The target was a YhcH/YjgK/YiaL family protein from Coriobacteriia, possibly a single domain of it: MIFTSLADAARNDVTSARMAKALEFLTRPDLAELAPGRHEIMGDEVFANVQELTTVRPGEKNYEAHRRYADVHYVISGEELMGVAPVGECEPVGEFSEADDFGLYVPGDREAWATLRPGDLVVTPPCDAHKPGCCPGEPAPLKKVCVKVLVD

The starting design was a 93-residue minibinder: SKLERLREYLLRLAGKERLSEAEKAELRRAAREAFEEIARKLRARGLSPAQIRAYLVSFVQAGGFQLVPEYYEAYRVFRDFGEAYIDAHYPPQ

Backbone model:
């Protein structure tokens, strides 16, 4: 996991052209006004999912992981508590969806937690299972962007 | 599967700013059938109601969004129905 801010992300933490496109998209002056849903950046190689949701308590969700895409999680408004755990130490719940590049997991005994505020971001590669959309206190509205970045 | 039918129906609704009442009703029906199918499979694997709730909450927050590309009524209908379904059938402990 990389936990930083958009302001600091341009340092040597970005090593691919696709990741650079993801970070550039997040600098849009109209970012906060984007409609929920998928926004194309670079075909299926880089695209954004704009989300409007109500956060939930951490115990009410599973971890998720992806095999083909890295995620860039960015908070537009609200506050997001996010758990991260090594996917190799997690147990799958249900089947992995190839169509959605998506599986759900129960973590082992090792977890890291980050609280994201507007302007903060977390990058999760495929090896990082993550639990997004959680509240640090009470459930509350959250607007965020998850940019999907093809890793292969 | 019921999940595949839900995905296909959401794609047909993609980009529509407004839905008819018939379209909303069919979306809710397709979503209910998908949730029931998911829940049956998870129960068959021995998951508790609380574990099924966690899966469905995670699915609704993440899974449904990727199928609808723009600002639209279908996204809100799916999210609102999904949250209501989960609370009604798999209430918090």
């Amino acid at each position: 996991m990389i936990f930083t801010s958009l302001a600091d992300a341009a340092r040597n933490d970005v090593t691919s052209a696709r990741m650079a496109k993801a970070l550039e998209f997040l600098t849009r002056p109209d970012l906060a006004e984007l409609a929920p849903g998928r926004h194309e950046i670079m075909g299926d190689e880089v695209f954004a999912n704009v989300q409007e949701l109500t956060t939930v308590r951490p115990g009410e969700k599973n971890y998720e992981a992806h095999r083909r895409y890295a995620d860039v999680h960015y908070v537009i408004s609200g506050e997001e508590l996010m758990g991260v755990a090594p996917v190799g130490e997690c147990e799958p719940v249900g089947e992995f969806s190839e169509a959605d590049d998506f599986g759900l997991y129960v973590p082992g005994d090792r977890e890291a937690w980050a609280t994201l505020r507007p302007g903060d971001l977390v990058v999760t590669p495929p090896c990082d299972a993550h639990k997004p959309g959680c509240c640090p206190g009470e459930p509350a509205p959250l607007k965020k962007v998850c940019v999907k970045v093809l890793v292969d | 599967s019921k999940l595949e039918r839900l995905r296909e129906y959401l794609l047909r609704l993609a980009g529509k700013e407004r839905l008819s009442e018939a379209e909303k009703a069919e979306l809710r029906r397709a979503a209910r059938e998908a949730f029931e199918e998911i829940a049956r499979k998870l129960r068959a694997r021995g998951l508790s109601p609380a574990q099924i709730r966690a899966y469905l909450v995670s699915f609704v927050q993440a899974g449904g969004f990727q199928l609808v590309p723009e600002y639209y009524e279908a996204y809100r209908v799916f999210r609102d129905f999904g949250e209501a379904y989960i609370d009604a059938h798999y209430p918090p402990q």

The site spanned several target strands and loops. The binder's third helix lay against target K61, N62, V93, F102 and L104, its fourth reached target P36 and E52, and its first met target D100. All structures and outcomes here were computed, not measured. Substitutions always refer to the binder, and each trial was compared with the baseline, the best design up to then.

Trial 1 was R7K/L42R/A62I. R7 formed a salt bridge with target D100, L42 grazed target V93 and G94, and A62 rested on target F102. According to the model, the combination likely diminished binding. K7 kept the bridge and I62 still met F102, but R42 found no steady partner and binder S58 lost its contacts. The branched isoleucine may have nudged helix 3 away.

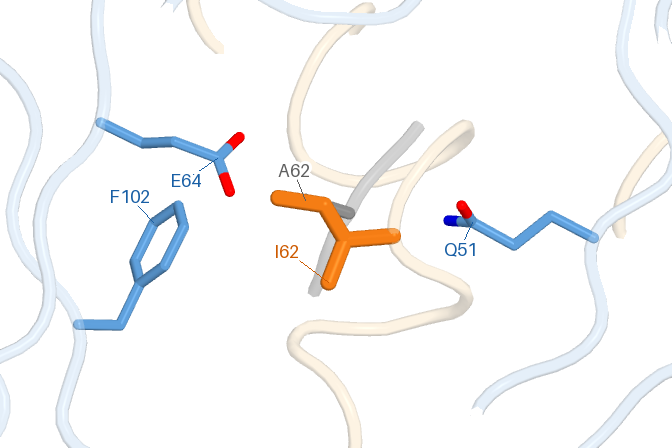
A62I near target Q51, E64 and F102, with the old side chain gray, the new one orange and the target blue. Each close-up shows one of several predicted models, with close polar atoms joined by dashes; the description keeps to bonds found in a majority of the models.

Trial 2 was A54D/Y55W/S58T, all in helix 3. A54 touched target K61. Y55 and S58 both hydrogen-bonded to target N62 and leaned on L104, with Y55 also covering V93. This binder was expected to bind less tightly. The contacts survived and even grew, so they offered little explanation, though D54 put a negative charge against target E60.

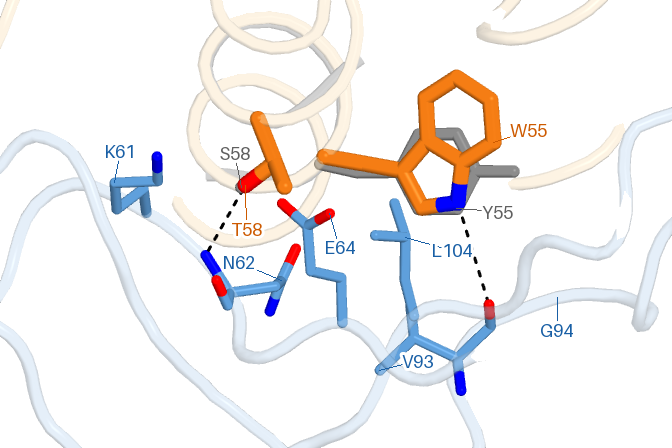
Y55W and S58T with target K61, N62, V93 and L104.

Trial 3 was R45E/Y55L/F65Y. R45 paired with target E95, Y55 spanned target N62, V93 and L104, and F65 had no steady partner. Swapping these in gave a weaker predicted binder. Y65 reached target F102, but the charge reversal removed the salt bridge, and L55 held only L104. Binder S58 and A62 lost contacts too, suggesting a loosened helix 3.

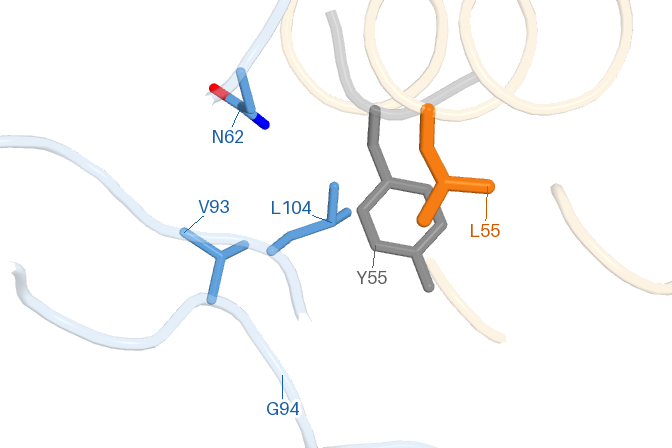
Y55L with target N62, V93, G94 and L104.

Trial 4 was L3R/Q61H. L3 made no steady contact, while binder Q61 hydrogen-bonded to target Q51, T54, K61 and G133. The modelled grip was firmer, and this became the baseline. R3 formed a salt bridge with target D100, and H61 gave up the G133 bond but settled against target L53 and V56. Either charge pairing or extra nonpolar contact could have helped.

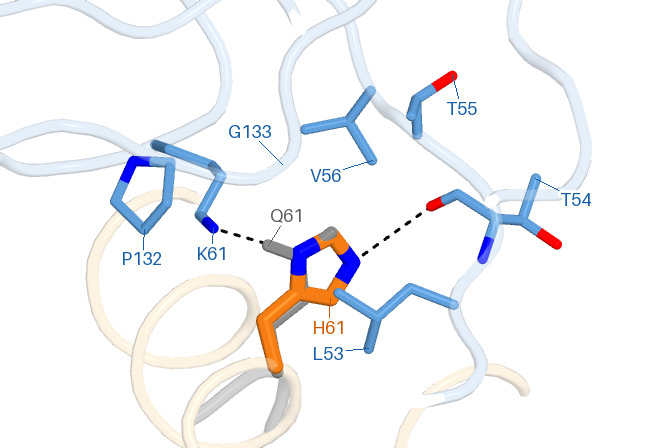
Q61H among target L53, T54, V56, K61 and G133.

Trial 5 was H61Q/Q66P/E73D. H61 sat against target L53, V56 and K61, Q66 bonded through its backbone to target N49, and E73 had no steady partner. Predicted affinity climbed, and all three were carried forward. The restored glutamine kept the hydrogen bonds, so histidine was evidently dispensable, and D73 stayed clear of the target. P66 added contact with target F102, while binder L67 and P69 engaged target R38. Proline restricts the backbone and may have set this loop in a useful shape.

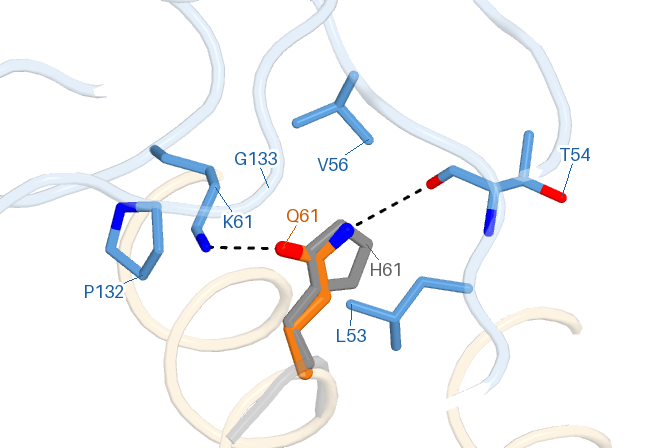
H61Q with target L53, T54, V56 and K61.

Trial 6 was R7W/L67E. R7 held target A99 and D100. L67 nestled among target F47, Y69, D100 and D101, its backbone bonded to R38. Against the baseline, the prediction was far worse. W7 lost its partners, and E67 only brushed R38. Besides the lost salt bridge, a carboxylate was probably ill suited to a spot lined with aromatic rings and aspartates.

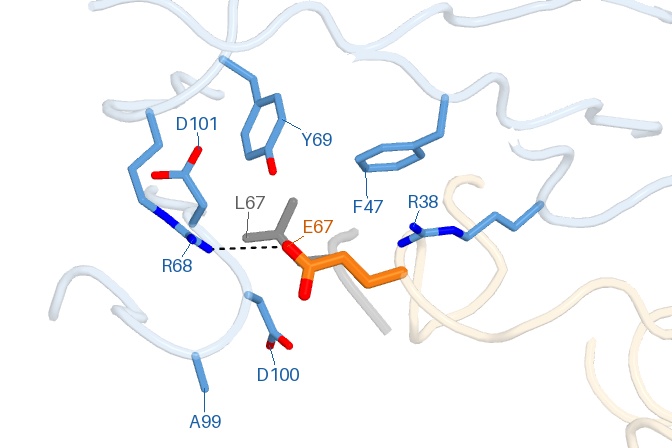
L67E with target R38, F47, Y69, D100 and D101.

Trial 7 was L10R/Y71V/Y72A. L10 had no steady contact, Y71 lay on target R38, and Y72 on target A35. The model suggested essentially no effect on binding, so the baseline stayed. R10 found no partner, and both smaller residues sat near target P36. Neither tyrosine ring seemed essential.

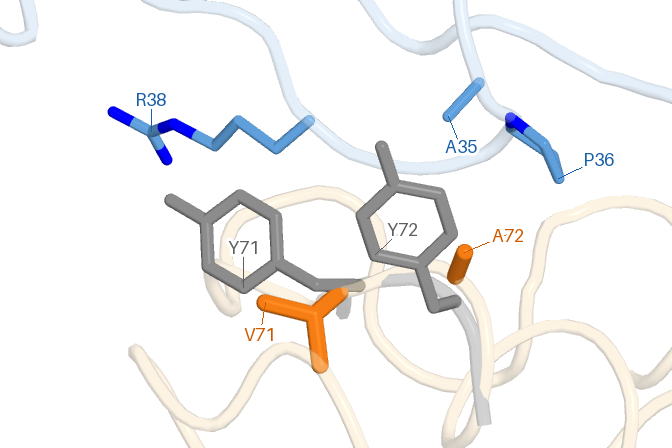
Y72A and Y71V beside target A35, P36 and R38.

Trial 8 was Y55L/S58H/L67H. Y55 and S58 shared target N62 and L104, and L67 occupied the pocket by target F47 and Y69. Binding was expected to be much less tight. H58 reached target E64 and F102, but both N62 bonds vanished, H67 left the pocket, and binder R7 let go. The new contacts apparently could not replace so many anchors.

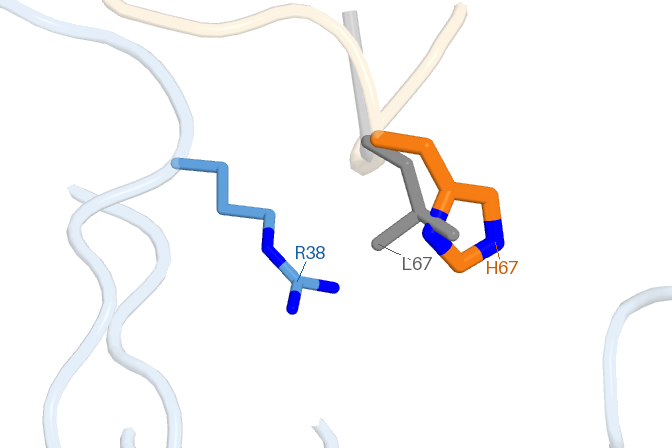
L67H near target R38, with the old binder laid onto the new pose.

Trial 9 was A62F/P69D/R76L. A62 touched target F102, binder P69 rested on target R38, and R76 skimmed target P36. The binder came out weaker in the prediction. F62 reached target H66 as well as F102, but binder P66 lost hold of target N49 and F102. D69 formed no salt bridge with R38, and L76 had no steady contact. As in trial 1, bulk at 62 may have displaced its neighbours.

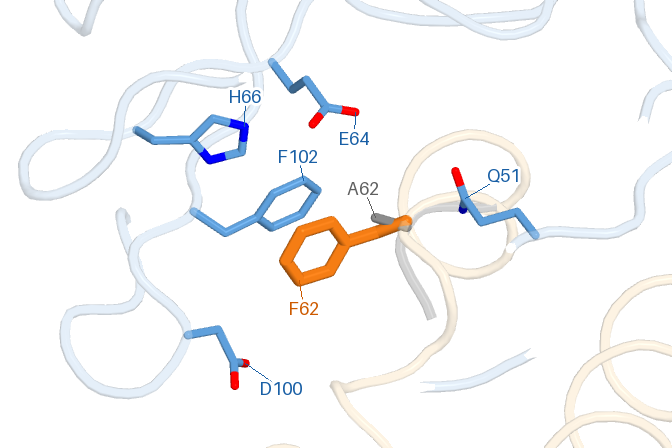
A62F with target E64, H66 and F102.

Trial 10 was Y55R/E70D/Y72F. Y55 covered target V93 and L104, E70 shared a backbone hydrogen bond with target R38, and Y72 touched target A35. The computed grip was far less firm. R55 and F72 kept their predecessors' contacts, but D70 lost the bond. That loss, or placing a charge on a nonpolar patch, might account for the drop.

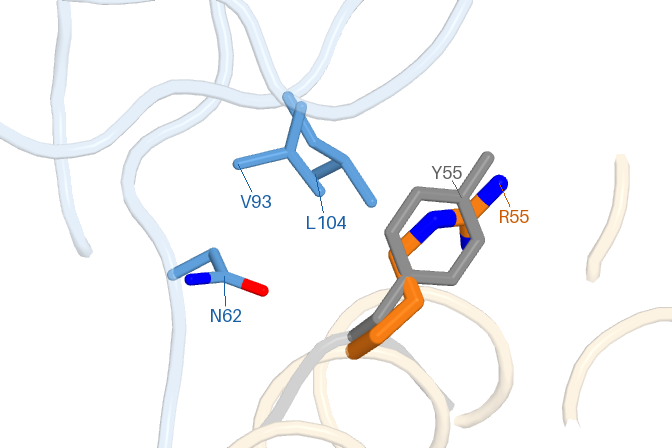
Y55R with target N62, V93 and L104.

Trial 11 was R45K/Y55F/Y71T. R45 now only grazed target G94, Y55 lay on target V93 and L104, and Y71 on target R38. Predicted affinity was roughly preserved, and the baseline stood. K45 stayed marginal and T71 just brushed target P36. F55 reproduced the tyrosine's contacts, including the backbone bond to target N62, suggesting that the ring mattered more than the hydroxyl.

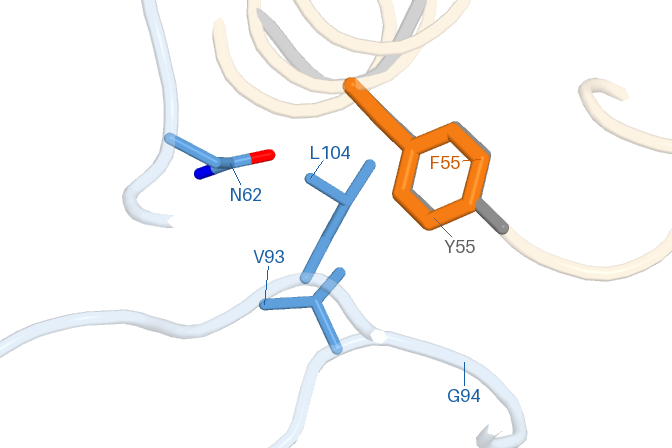
Y55F with target N62, V93, G94 and L104.

Trial 12 was R7Y/F59H/L67G. R7 bound target A99 and D100, F59 lightly touched target F102 and L104, and L67 filled its pocket. The variant was predicted to be far worse than the baseline. H59 made fuller contact, but Y7 could not form a salt bridge, and G67 and its loop neighbours lost their hold. Glycine probably both emptied the pocket and slackened the loop.

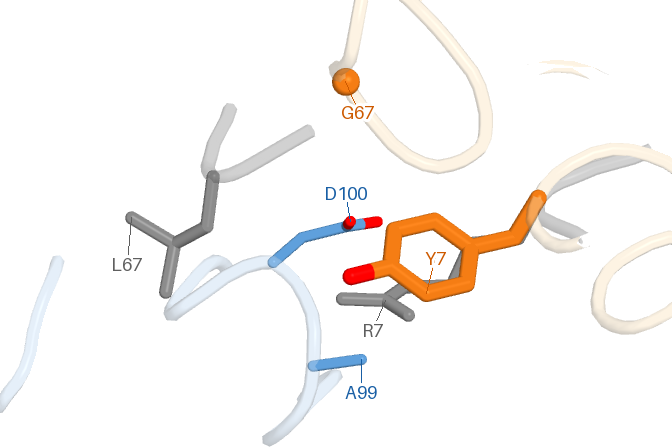
L67G and R7Y with target A99 and D100, the old binder laid onto the new pose.

Trial 13 was R5A/R45K/Y72A. R5 had no steady contact, R45 skimmed target G94, and Y72 rested on target A35. The model indicated that binding was likely enhanced, and this became the baseline. The new residues made little contact themselves, but binder P66 gained a backbone bond to target R38, and Y75 reached target Q51. Trimming 72 may have let its surroundings settle closer, although Y72A and R45K had each appeared in neutral trials, so the credit remained unclear.

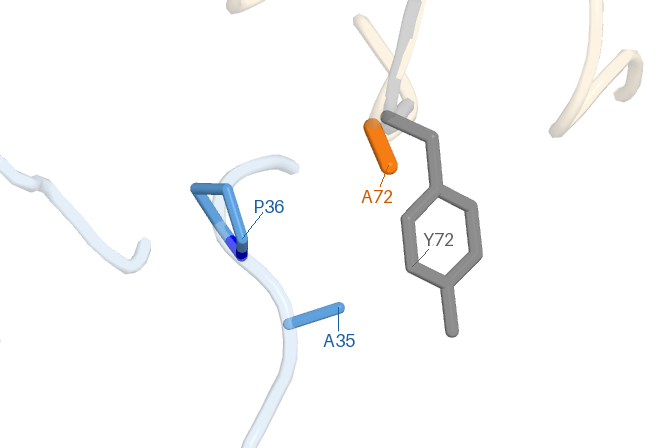
Y72A beside target A35 and P36.

Trial 14 was R53L/Y75A. Binder R53 paired with target E60, while Y75 lay on target P36 and Q51 and hydrogen-bonded to the E52 backbone. Binding was expected to be far weaker. The model could not place this binder reliably, so no new contacts could be read. Removing two separate anchors was a plausible cause.

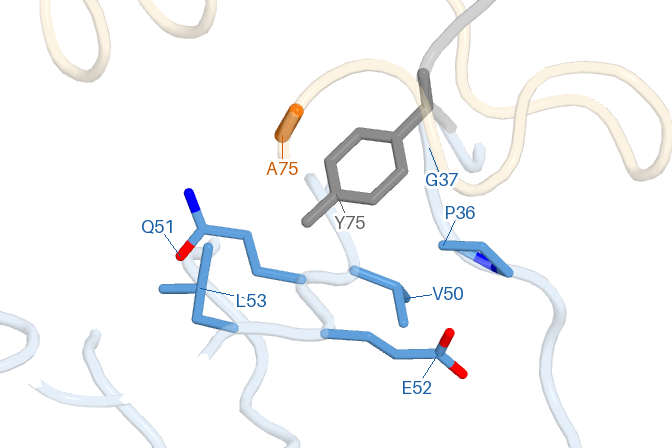
Y75A near target P36, Q51 and E52, with the variant laid onto the earlier design's pose.

Trial 15 was L67V/Y75A. L67 sat among target F47, Y69, D100 and D101, and Y75 linked target P36, Q51 and E52. These swaps left a much weaker predicted binder. V67 kept most of the pocket, losing D101, whereas A75 retained only P36. Together with trial 14, this pointed toward the tyrosine's reach, though the shorter valine could have contributed.

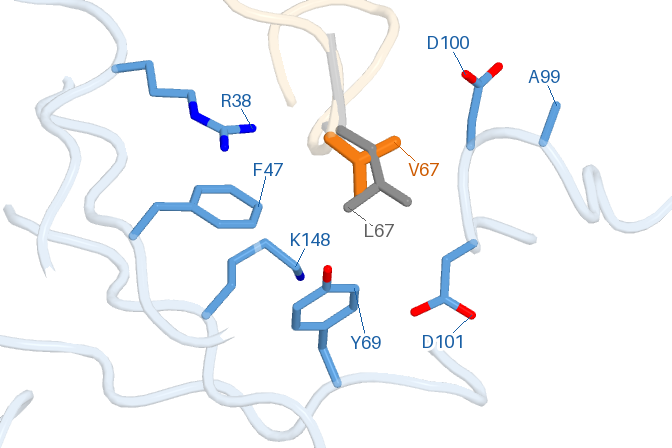
L67V with target R38, F47, Y69, D100 and D101.

Trial 16 was L47F/Y55Q/P69H. Binder L47 grazed target V93, Y55 spanned target N62, V93 and L104, and binder P69 lay on target R38. The modelled grip was much less firm. The phenylalanine pressed on V93 and the histidine bonded to R38, but Q55 lost N62 and L104, and binder P66 and Y71 lost R38. A flexible, polar glutamine was probably a poor stand-in for the ring.

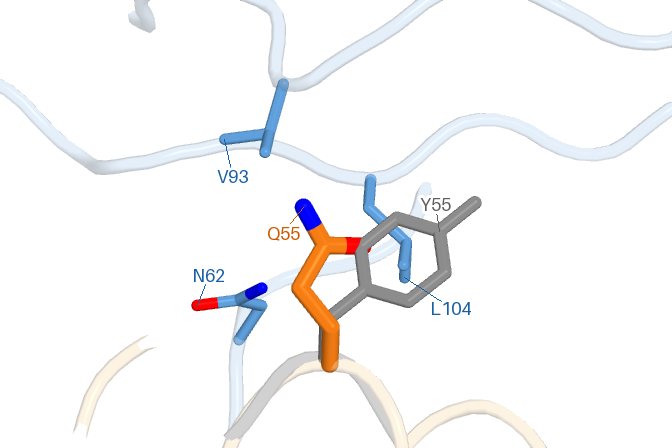
Y55Q with target N62, V93 and L104.

The best design overall came from trial 13 and carried L3R/R5A/R45K/Q66P/Y72A/E73D. It had a confidently modelled interface and was predicted to bind far better than the start: SKREALREYLLRLAGKERLSEAEKAELRRAAREAFEEIARKLRAKGLSPAQIRAYLVSFVQAGGFPLVPEYADAYRVFRDFGEAYIDAHYPPQ

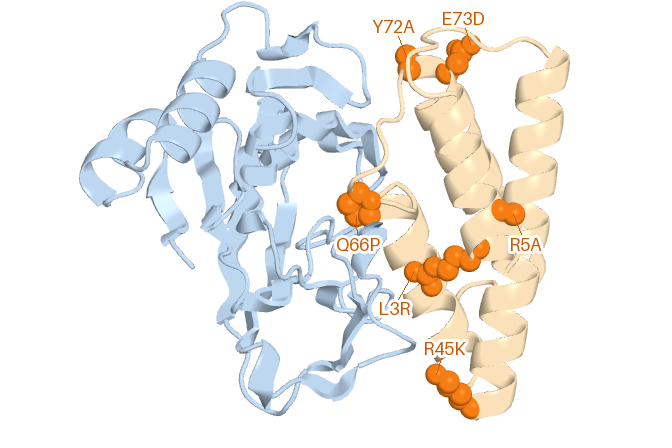
The final complex, with the target pale blue, the binder pale orange and side chains that differ from the start as orange spheres.

So what did this target want? Since substitutions always came in groups, the answer was an inference. In helix 3, the predictions favored tyrosine or phenylalanine at 55 over target V93 and L104, small residues at 58 and 62, and a hydrogen-bonding glutamine or histidine at 61. In the following loop, they favored proline at 66, leucine at 67 against target F47 and Y69, and an undisturbed backbone along target R38. Tyrosine at 75 tied in target P36, Q51 and E52, while arginines at 7, 53 and 79 paired with target D100, E60 and E52. Positions 71 and 72 tolerated smaller side chains.

The predictions argued against bulk at 62, aromatics at 7, alanine at 75, and anything tried in place of leucine at 67. At 55, they disfavored leucine, tryptophan and polar or charged replacements. New contacts rarely made up for disturbing these anchors.